Shaping a Helical Minibinder to a CHRD Domain-Containing Protein

The surface covered by the binder was a largely hydrophobic patch on a CHRD domain-containing protein from Bacteroidota. It comprised an aromatic-rich helix near the amino terminus, the loop following it, and neighboring segments from farther along the chain. All structures here were computed rather than measured, so every effect on binding should be read as a prediction.

Target sequence: MYISNRYFLYFAFMLYTNELIEELLGCPKKVTNSPKDSGVGRGSSKIKFMLESIDGKYSFSGFISKNLTFQLNFSTGLVYQPKDERGTIVLLRVNGPHGPNENIPHHEGPHVHLATAERINAGLKPEGKIETGVPYATIEDAIQYFVKRINVIITDRQKHFPPPNNQIDINFEAGGNV

Starting 67-residue binder: MSKKLKKLAKTDLPQAEFFKTFRIILFAELSKHPPNSPEYKAIMADYMTLFIAMAAAFDERAAKRAQ

The predicted pose of the binder on its target:
């Protein structure tokens, strides 16, 4: 009996690998839906956008949120949207500080959350790997770091995520040349 | 077939939630055995058979609603 490639492909991708996650993060991406205000929720402004890999293989959504009271408390993130109905996965969050918390010390400074295959496959919060010591401090620098980290093509970075005019020659880029 | 997998097969879940739960159960079962061991391969084969049947059942259910 011939069985559709669709079902074999679905099963082949049921388990995530860290290699796949690295490909999802690093593949060149274009913006397919421009950043748009989605309003204010729980005291934060939110912007949403959509991306696709250049080869059309992978689809993503993205978000930028900023706490209206504590503006250093911001987050921007990349969400993988599988083209089948397997459910979405948060791959990356680039965060500012959230305030002191003795039980969650990484909240005291800017930090990054990354997905791992083991956490996804186990049904845990995907982006549980933490990176601290990142050199961005403002949401504007964090957005520039984010679009470089996820490899948005340069023309779309310039069009949809332009650096502020007064940031020409700002040179504190953590995670550097990713 | 594991007890959790038999229960899942009977549960009326949205497709995305079904396959998320399927992945969790599969990963837990595979983690009990060395990669590519006979037990690992048997689990992969059994779960692939169920996966294909459930994916086809979701497609059939969607097609009947369109009538």
């Amino acid at each position: 009996m011939y069985i559709s490639n669709r079902y074999f492909l679905y099963f082949a991708f049921m388990l995530y690998t860290n290699e796949l996650i690295e490909e999802l993060l690093g593949c060149p991406k274009k913006v397919t839906n421009s950043p748009k205000d989605s309003g204010v929720g729980r005291g934060s402004s939110k912007i949403k956008f959509m991306l696709e890999s250049i080869d059309g293989k992978y689809s993503f959504s993205g978000f930028i949120s900023k706490n209206l009271t504590f503006q250093l408390n911001f987050s921007t993130g990349l969400v993988y949207q599988p083209k089948d109905e397997r459910g979405t996965i948060v791959l990356l969050r680039v965060n500012g500080p959230h305030g002191p918390n003795e039980n969650i010390p990484h909240h005291e400074g800017p930090h990054v959350h990354l997905a791992t295959a083991e956490r996804i496959n186990a049904g845990l919060k995907p982006e549980g790997k933490i990176e601290t010591g990142v050199p961005y401090a403002t949401i504007e620098d964090a957005i520039q770091y984010f679009v470089k980290r996820i490899n948005v093509i340069i023309t779309d970075r310039q069009k949809h995520f332009p650096p502020p005019n007064n940031q020409i020659d700002i040179n504190f880029e953590a995670g550097g040349n990713v | 077939m594991s007890k959790k997998l038999k229960k899942l097969a009977k549960t009326d879940l949205p497709q995305a939630e079904f396959f998320k739960t399927f992945r969790i159960i599969l990963f837990a079962e595979l983690s009990k055995h060395p990669p590519n061991s006979p037990e690992y391969k048997a689990i992969m084969a059994d779960y692939m058979t169920l996966f294909i049947a459930m994916a086809a059942a979701f497609d059939e259910r969607a097609a009947k609603r369109a009538q």

The binder's second helix lay against target Phe11, Met14, Leu15 and Tyr16, reaching Glu85 on one side and the segment from Glu118 to Gly123 on the other. Its third helix ran along target Tyr7, Phe8, Tyr10 and Phe11, and its Asp59 formed a salt bridge with target Arg6. Each variant was built on and compared with the best design so far, called the template. All mutations were in the binder.

The first variant, Phe27Met, replaced a ring in the second helix that packed against target Leu15, Glu118, Asn121 and Ala122. It came out behind in the prediction, with no reliable binding arrangement. Methionine is hydrophobic but narrow and flexible, and may have covered this site less well than a flat ring.

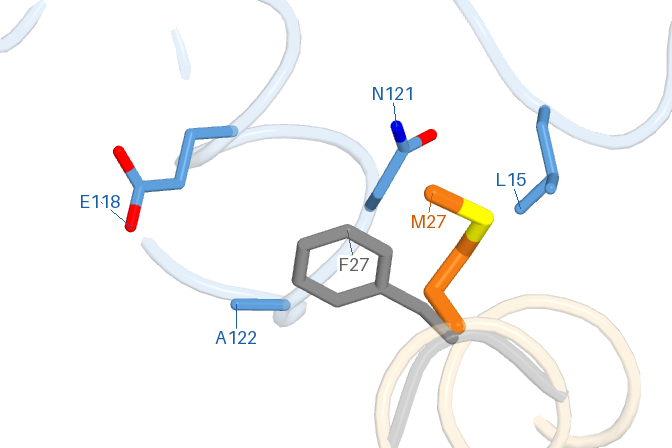
Phe27Met, overlaid on the template's pose, near target Leu15, Glu118, Asn121 and Ala122, with the old side chain gray, the new one orange and target residues blue. In every panel, a dashed line is a polar contact in that particular model; a bond that most other predictions lack is treated as absent in the text.

Gln15Tyr/Phe27Asn/Met48Ile/Phe51Leu changed the same ring along with Gln15, which touched target Glu85, and two third-helix residues: Met48, against target Phe8 and Phe11, and Phe51, against Tyr10, Phe11 and Met14. The combination was expected to reduce affinity, and its position on the target was uncertain. Losing both phenylalanine rings plausibly thinned the hydrophobic interface, although no single mutation could be blamed.

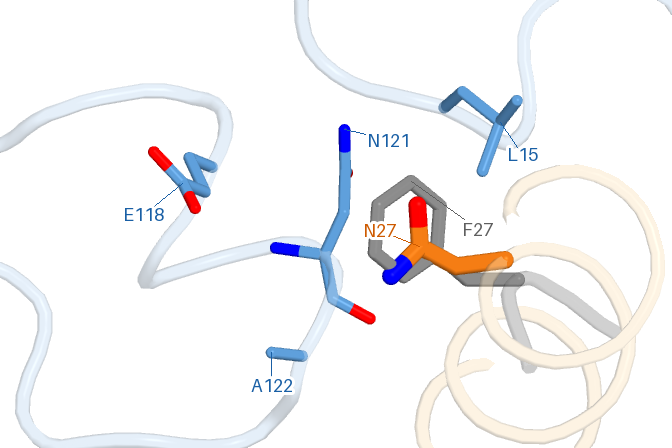
Phe27Asn with target Leu15, Glu118, Asn121 and Ala122.

Ile52Trp enlarged a third-helix side chain that rested on target Ile3 and Tyr7. The prediction put this variant behind the template and could not place it with confidence. Tryptophan offers more nonpolar surface, but its rigid double ring may have been too bulky beside the target helix.

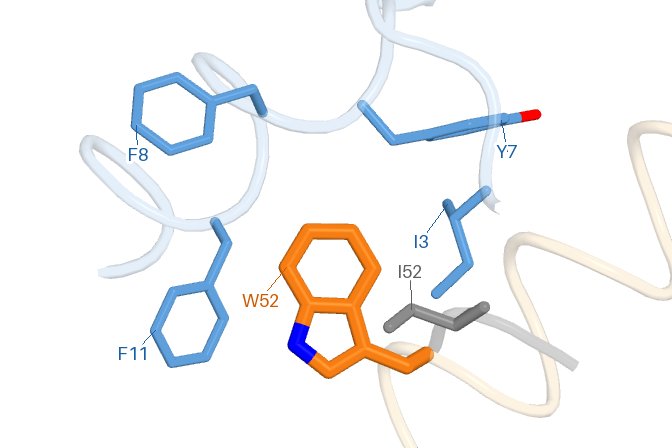
Ile52Trp with target Ile3, Tyr7, Phe8 and Phe11.

Phe27Ile put a branched aliphatic residue in place of the ring lying between target Leu15 and the Glu118 to Ala122 segment. Predicted affinity fell, and no dependable complex emerged. Together with the methionine result, this suggested that hydrophobicity alone was insufficient here and that the size or flatness of the ring mattered.

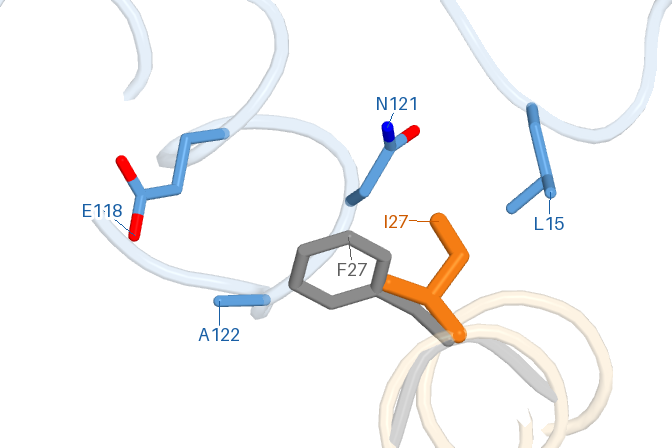
Phe27Ile, overlaid on the template's pose, with target Leu15, Glu118, Asn121 and Ala122.

Phe19His exchanged a second-helix ring that touched target Met14 for a smaller, more polar one. This mutation was expected to enhance affinity, and the variant became the template. His19 packed against target Glu85 instead of Met14, while binder Ile52 lost its contact with target Ile3. Histidine probably suited the charged loop containing Glu85 and Arg86 better than phenylalanine did, though the modeled contact was packing rather than a hydrogen bond.

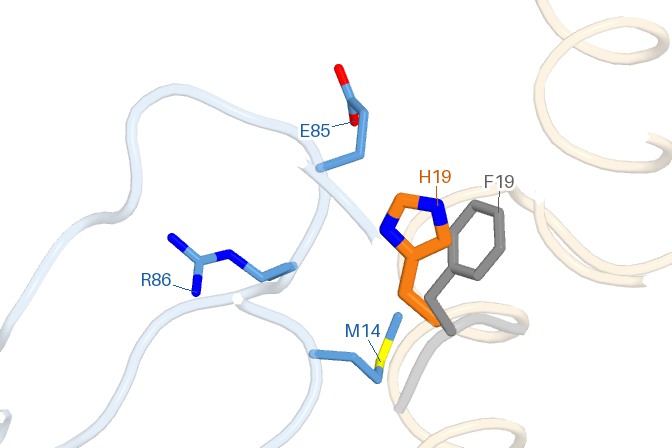
Phe19His with target Met14, Glu85 and Arg86.

Phe22Asn/Arg23Tyr/Met48Val/Ala56Phe involved both helices. Phe22 had packed on target Phe11 and Met14, and Arg23 along Met14, Leu15, Tyr16 and Asn121. Met48 had met target Phe8 and Phe11, and Ala56 had touched Tyr7. The variant came out far behind in the prediction, without a credible docking position. Placing a small polar amide against hydrophobic Phe11 and Met14 was one likely cost, but the other mutations could also have contributed.

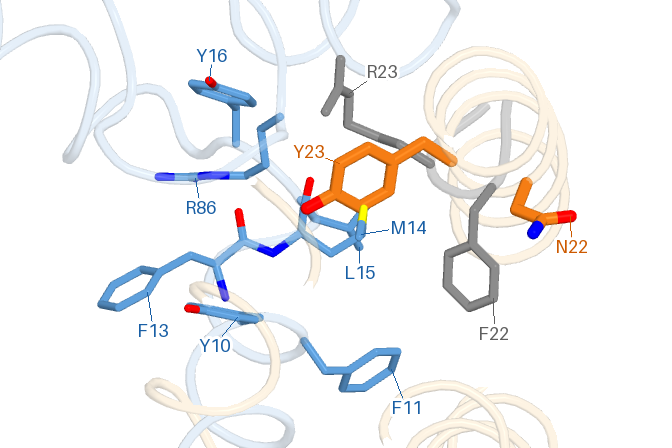
Arg23Tyr and Phe22Asn, overlaid on the template's pose, with target residues including Phe11, Met14, Leu15 and Tyr16.

Met48Glu introduced a negative charge where methionine had lain against target Phe8 and Phe11. This single mutation was expected to reduce affinity greatly, and the binder's placement became uncertain. Glutamate resembles methionine in length, but burying a carboxylate against phenylalanine rings would strip away its water without supplying a polar partner, which probably explained the loss.

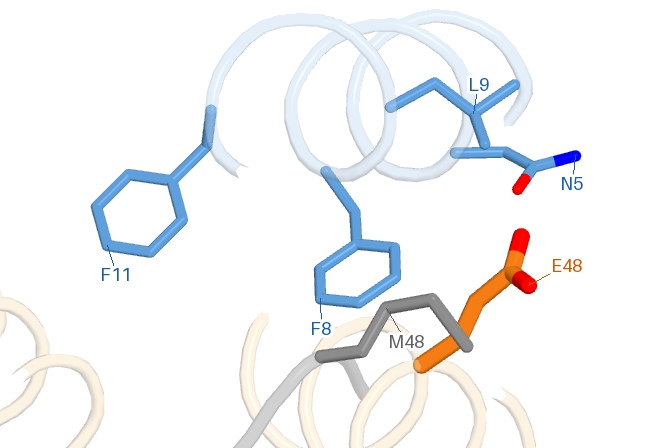
Met48Glu with target Asn5, Phe8, Leu9 and Phe11.

Thr11Asn/Phe27Trp/Ala56Lys altered a loop residue with no stable target contact, the ring against target Leu15, Glu118, Asn121 and Ala122, and the alanine beside target Tyr7. It came out far ahead in the prediction, and all three mutations passed into the template. Trp27 packed on Leu15, Asn121 and Ala122 but no longer on Glu118, Lys56 packed on Tyr7, and Asn11 made no lasting contact. A broader ring at position 27 would fit the earlier losses with methionine and isoleucine, and the methylene groups of lysine can lie along a tyrosine ring. However, the contacts alone did not explain so large a gain, and no mutation was tested separately.

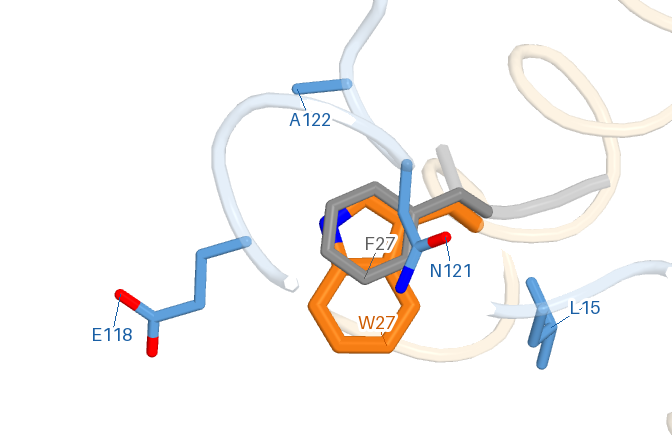
Phe27Trp with target Leu15, Glu118, Asn121 and Ala122.

In Ala16Lys/Arg23Tyr/Phe51Met/Ala55Ser, the original Ala16 had only grazed target Glu85, Arg86 and Gly87. Arg23 had stretched along target Met14 to Tyr16 and Asn121, Phe51 had contacted Tyr10, Phe11 and Met14, and Ala55 had rested on Tyr7. A large reduction in affinity was predicted, with no trustworthy model of the complex. Tyrosine may have been too rigid to follow arginine's path, or methionine too slender to replace the ring, but these effects could not be separated.

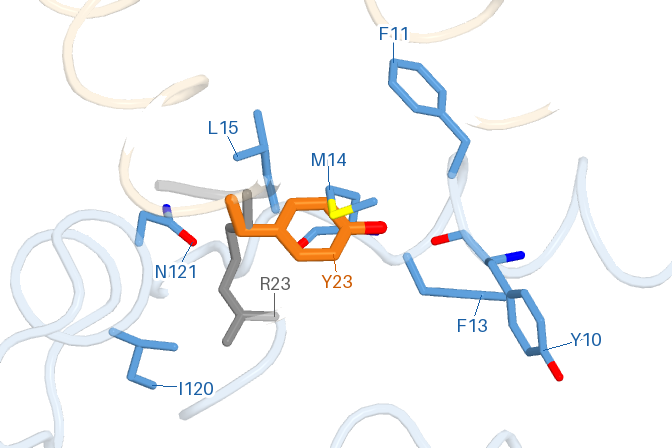
Arg23Tyr, overlaid on the template's pose, with target residues including Met14, Leu15, Ile120 and Asn121.

Phe22Met/Arg23Ser/Met48Tyr changed the two residues flanking target Phe11, Phe22 and Met48, as well as the arginine running along the target's Met14 to Tyr16 loop. The prediction left this variant far behind and its orientation unresolved. Serine was presumably too short to replace arginine, whose long chain provides packing surface as well as charge. Moving a ring from position 22 to 48 may also have spoiled the fit around Phe11.

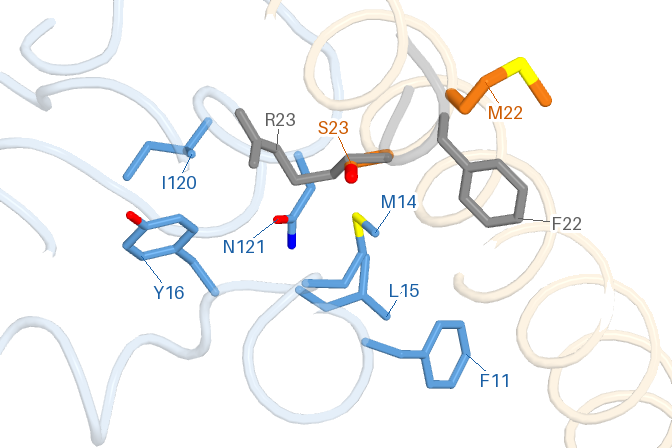
Arg23Ser and Phe22Met, overlaid on the template's pose, with target residues including Phe11, Met14, Leu15, Tyr16 and Asn121.

Ile24Met/Leu26Val/Leu30Asn/Ala55Lys lay mostly along the second helix. Ile24 had touched target Ala122 and Gly123, Leu26 had packed on Phe11 and Leu15, and Leu30 had brushed Leu15. In the third helix, Ala55 had faced target Tyr7. Expected affinity dropped sharply, and no convincing binding mode remained. Replacing the leucines may have uncovered target Leu15, while lysine may have crowded a space suited to alanine.

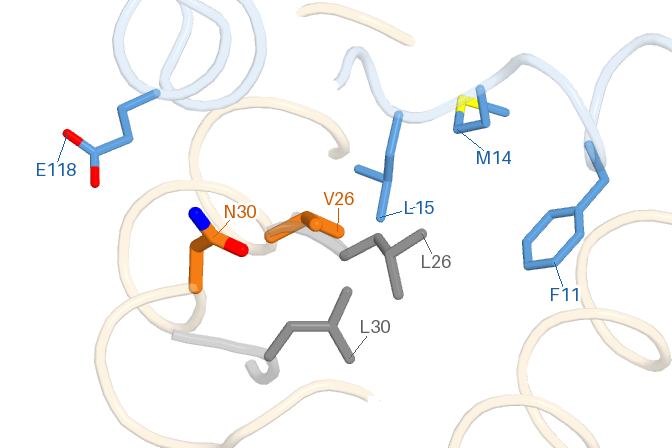
Leu26Val and Leu30Asn, overlaid on the template's pose, with target Phe11, Met14, Leu15 and Glu118.

Lys20Pro/Met48His/Lys56Leu replaced a second-helix lysine that made no consistent target contact, the methionine against target Phe8 and Phe11, and the lysine on target Tyr7. This variant, too, fell far behind in the prediction and could not be positioned reliably. Proline lacks the backbone amide hydrogen needed within a helix, so it could have distorted the interface without touching the target. A polar histidine beside the target's phenylalanines was another possible cause.

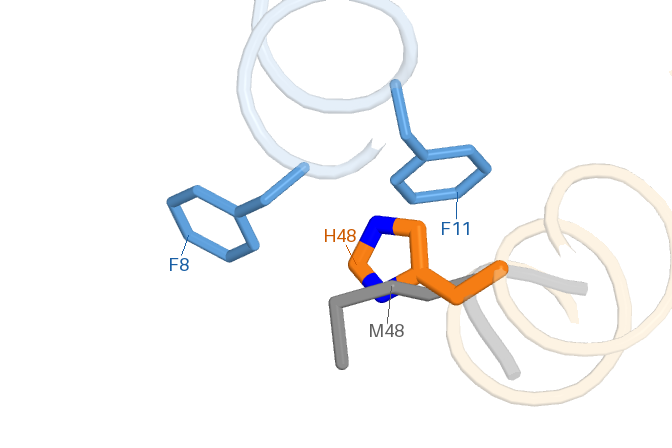
Met48His, overlaid on the template's pose, with target Phe8 and Phe11.

Ile24Val/Leu30Phe/Phe51Leu/Lys56Tyr used only hydrophobic or aromatic replacements. Ile24 had contacted target Ala122 and Gly123, Leu30 had lightly touched Leu15, Phe51 had packed among Tyr10, Phe11 and Met14, and Lys56 had lain on Tyr7. The set was expected to reduce affinity substantially, and the modeled complex was doubtful. New rings at the edges apparently could not make up for the other changes, perhaps including the loss of the central ring at position 51.

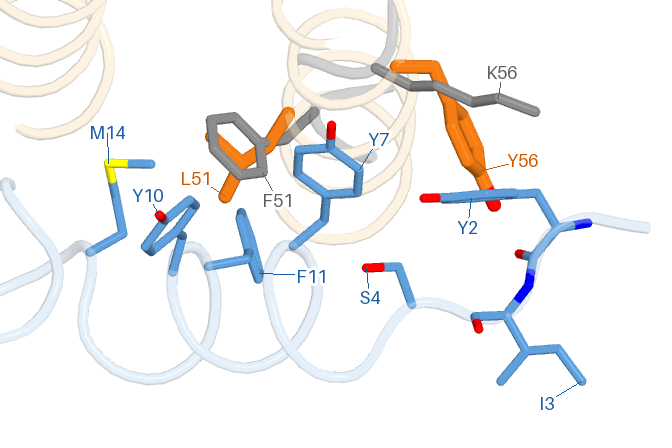
Phe51Leu and Lys56Tyr, overlaid on the template's pose, with target residues including Tyr7, Tyr10, Phe11 and Met14.

Trp27His/Phe51Leu/Ala55Ile shrank the ring on target Leu15, Asn121 and Ala122, removed the ring on Tyr10, Phe11 and Met14, and enlarged the alanine on Tyr7. It came out far behind in the prediction. His27 formed a hydrogen bond to target Glu118 and still touched Asn121 and Ala122, but lost Leu15. Leu51 no longer reached Met14, Ile55 touched Tyr10 as well as Tyr7, and binder His19 gained a hydrogen bond to Tyr10 and contact with Arg86. Meanwhile, binder Tyr47 parted from target Phe11, Met48 parted from Phe8, and Asp59 lost its hydrogen bond to Tyr7. The new polar contacts seemingly did not repay the loss of hydrophobic packing and the loosening of the third helix.

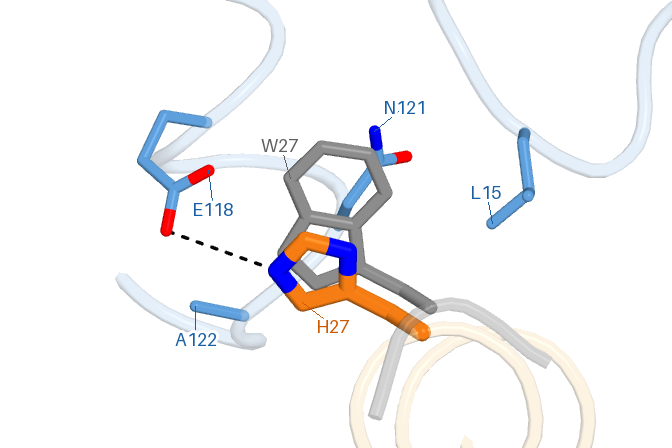
Trp27His with target Leu15, Glu118, Asn121 and Ala122.

Ala16Ser/Ile24Thr/Met54Ile/Phe58Arg changed the alanine skirting target Glu85 to Gly87, the isoleucine on target Ala122 and Gly123, and two third-helix residues without persistent target contacts. The variant was expected to enhance affinity and became the template. Ser16 still only grazed its loop, Thr24 lightly touched target Asn121, Ala122 and Gly123, and Ile54 and Arg58 formed no stable contacts. Binder His19 gained contact with target Arg86. More polar side chains may have suited the exposed margins, but the contacts gave no clear explanation, and no individual mutation could be credited.

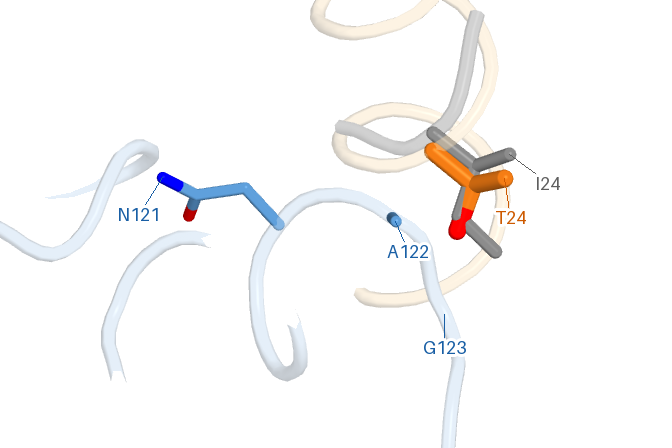
Ile24Thr with target Asn121, Ala122 and Gly123.

This variant was the best overall. It carried Thr11Asn/Ala16Ser/Phe19His/Ile24Thr/Phe27Trp/Met54Ile/Ala56Lys/Phe58Arg, had a confidently modeled interface, and came out far ahead of the starting binder in the prediction.

Final binder sequence: MSKKLKKLAKNDLPQSEFHKTFRTILWAELSKHPPNSPEYKAIMADYMTLFIAIAKARDERAAKRAQ

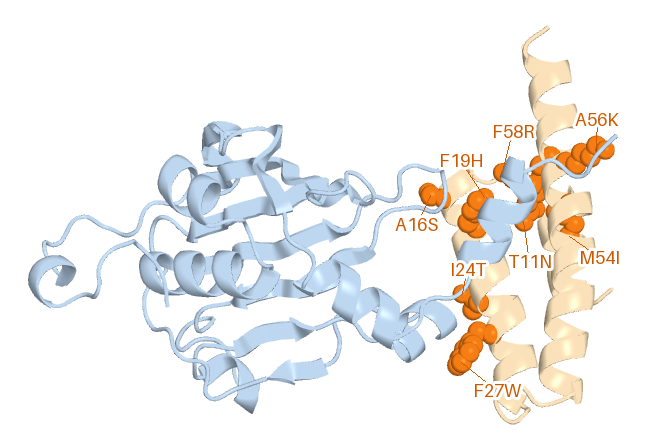
The final complex, with the target pale blue, the binder pale orange and side chains that differ from the start shown as orange spheres.

For this target, the predictions favored a close-fitting hydrophobic core around Phe11, Met14 and Leu15, supplied by binder Phe22, Leu26, Met44, Tyr47, Met48 and Phe51. They favored a large aromatic ring at position 27, tryptophan in the best design, and retained the long Arg23 along the target's Met14 to Tyr16 loop. Target Tyr7 was covered by binder Phe51, Ile52, Ala55 and Lys56 and hydrogen-bonded by Asp59, which also paired with target Arg6. Polar residues were accommodated at the rim, most clearly His19, which finally lay against target Tyr10 and Arg86.

The clearest things to avoid, each predicted from a single mutation, were a negative charge at position 48, tryptophan at 52, and methionine or isoleucine at 27. Every variant that replaced Phe22, Arg23 or Phe51 also came out behind in the prediction, although always in combination with other mutations, so the case for keeping each of these was less direct.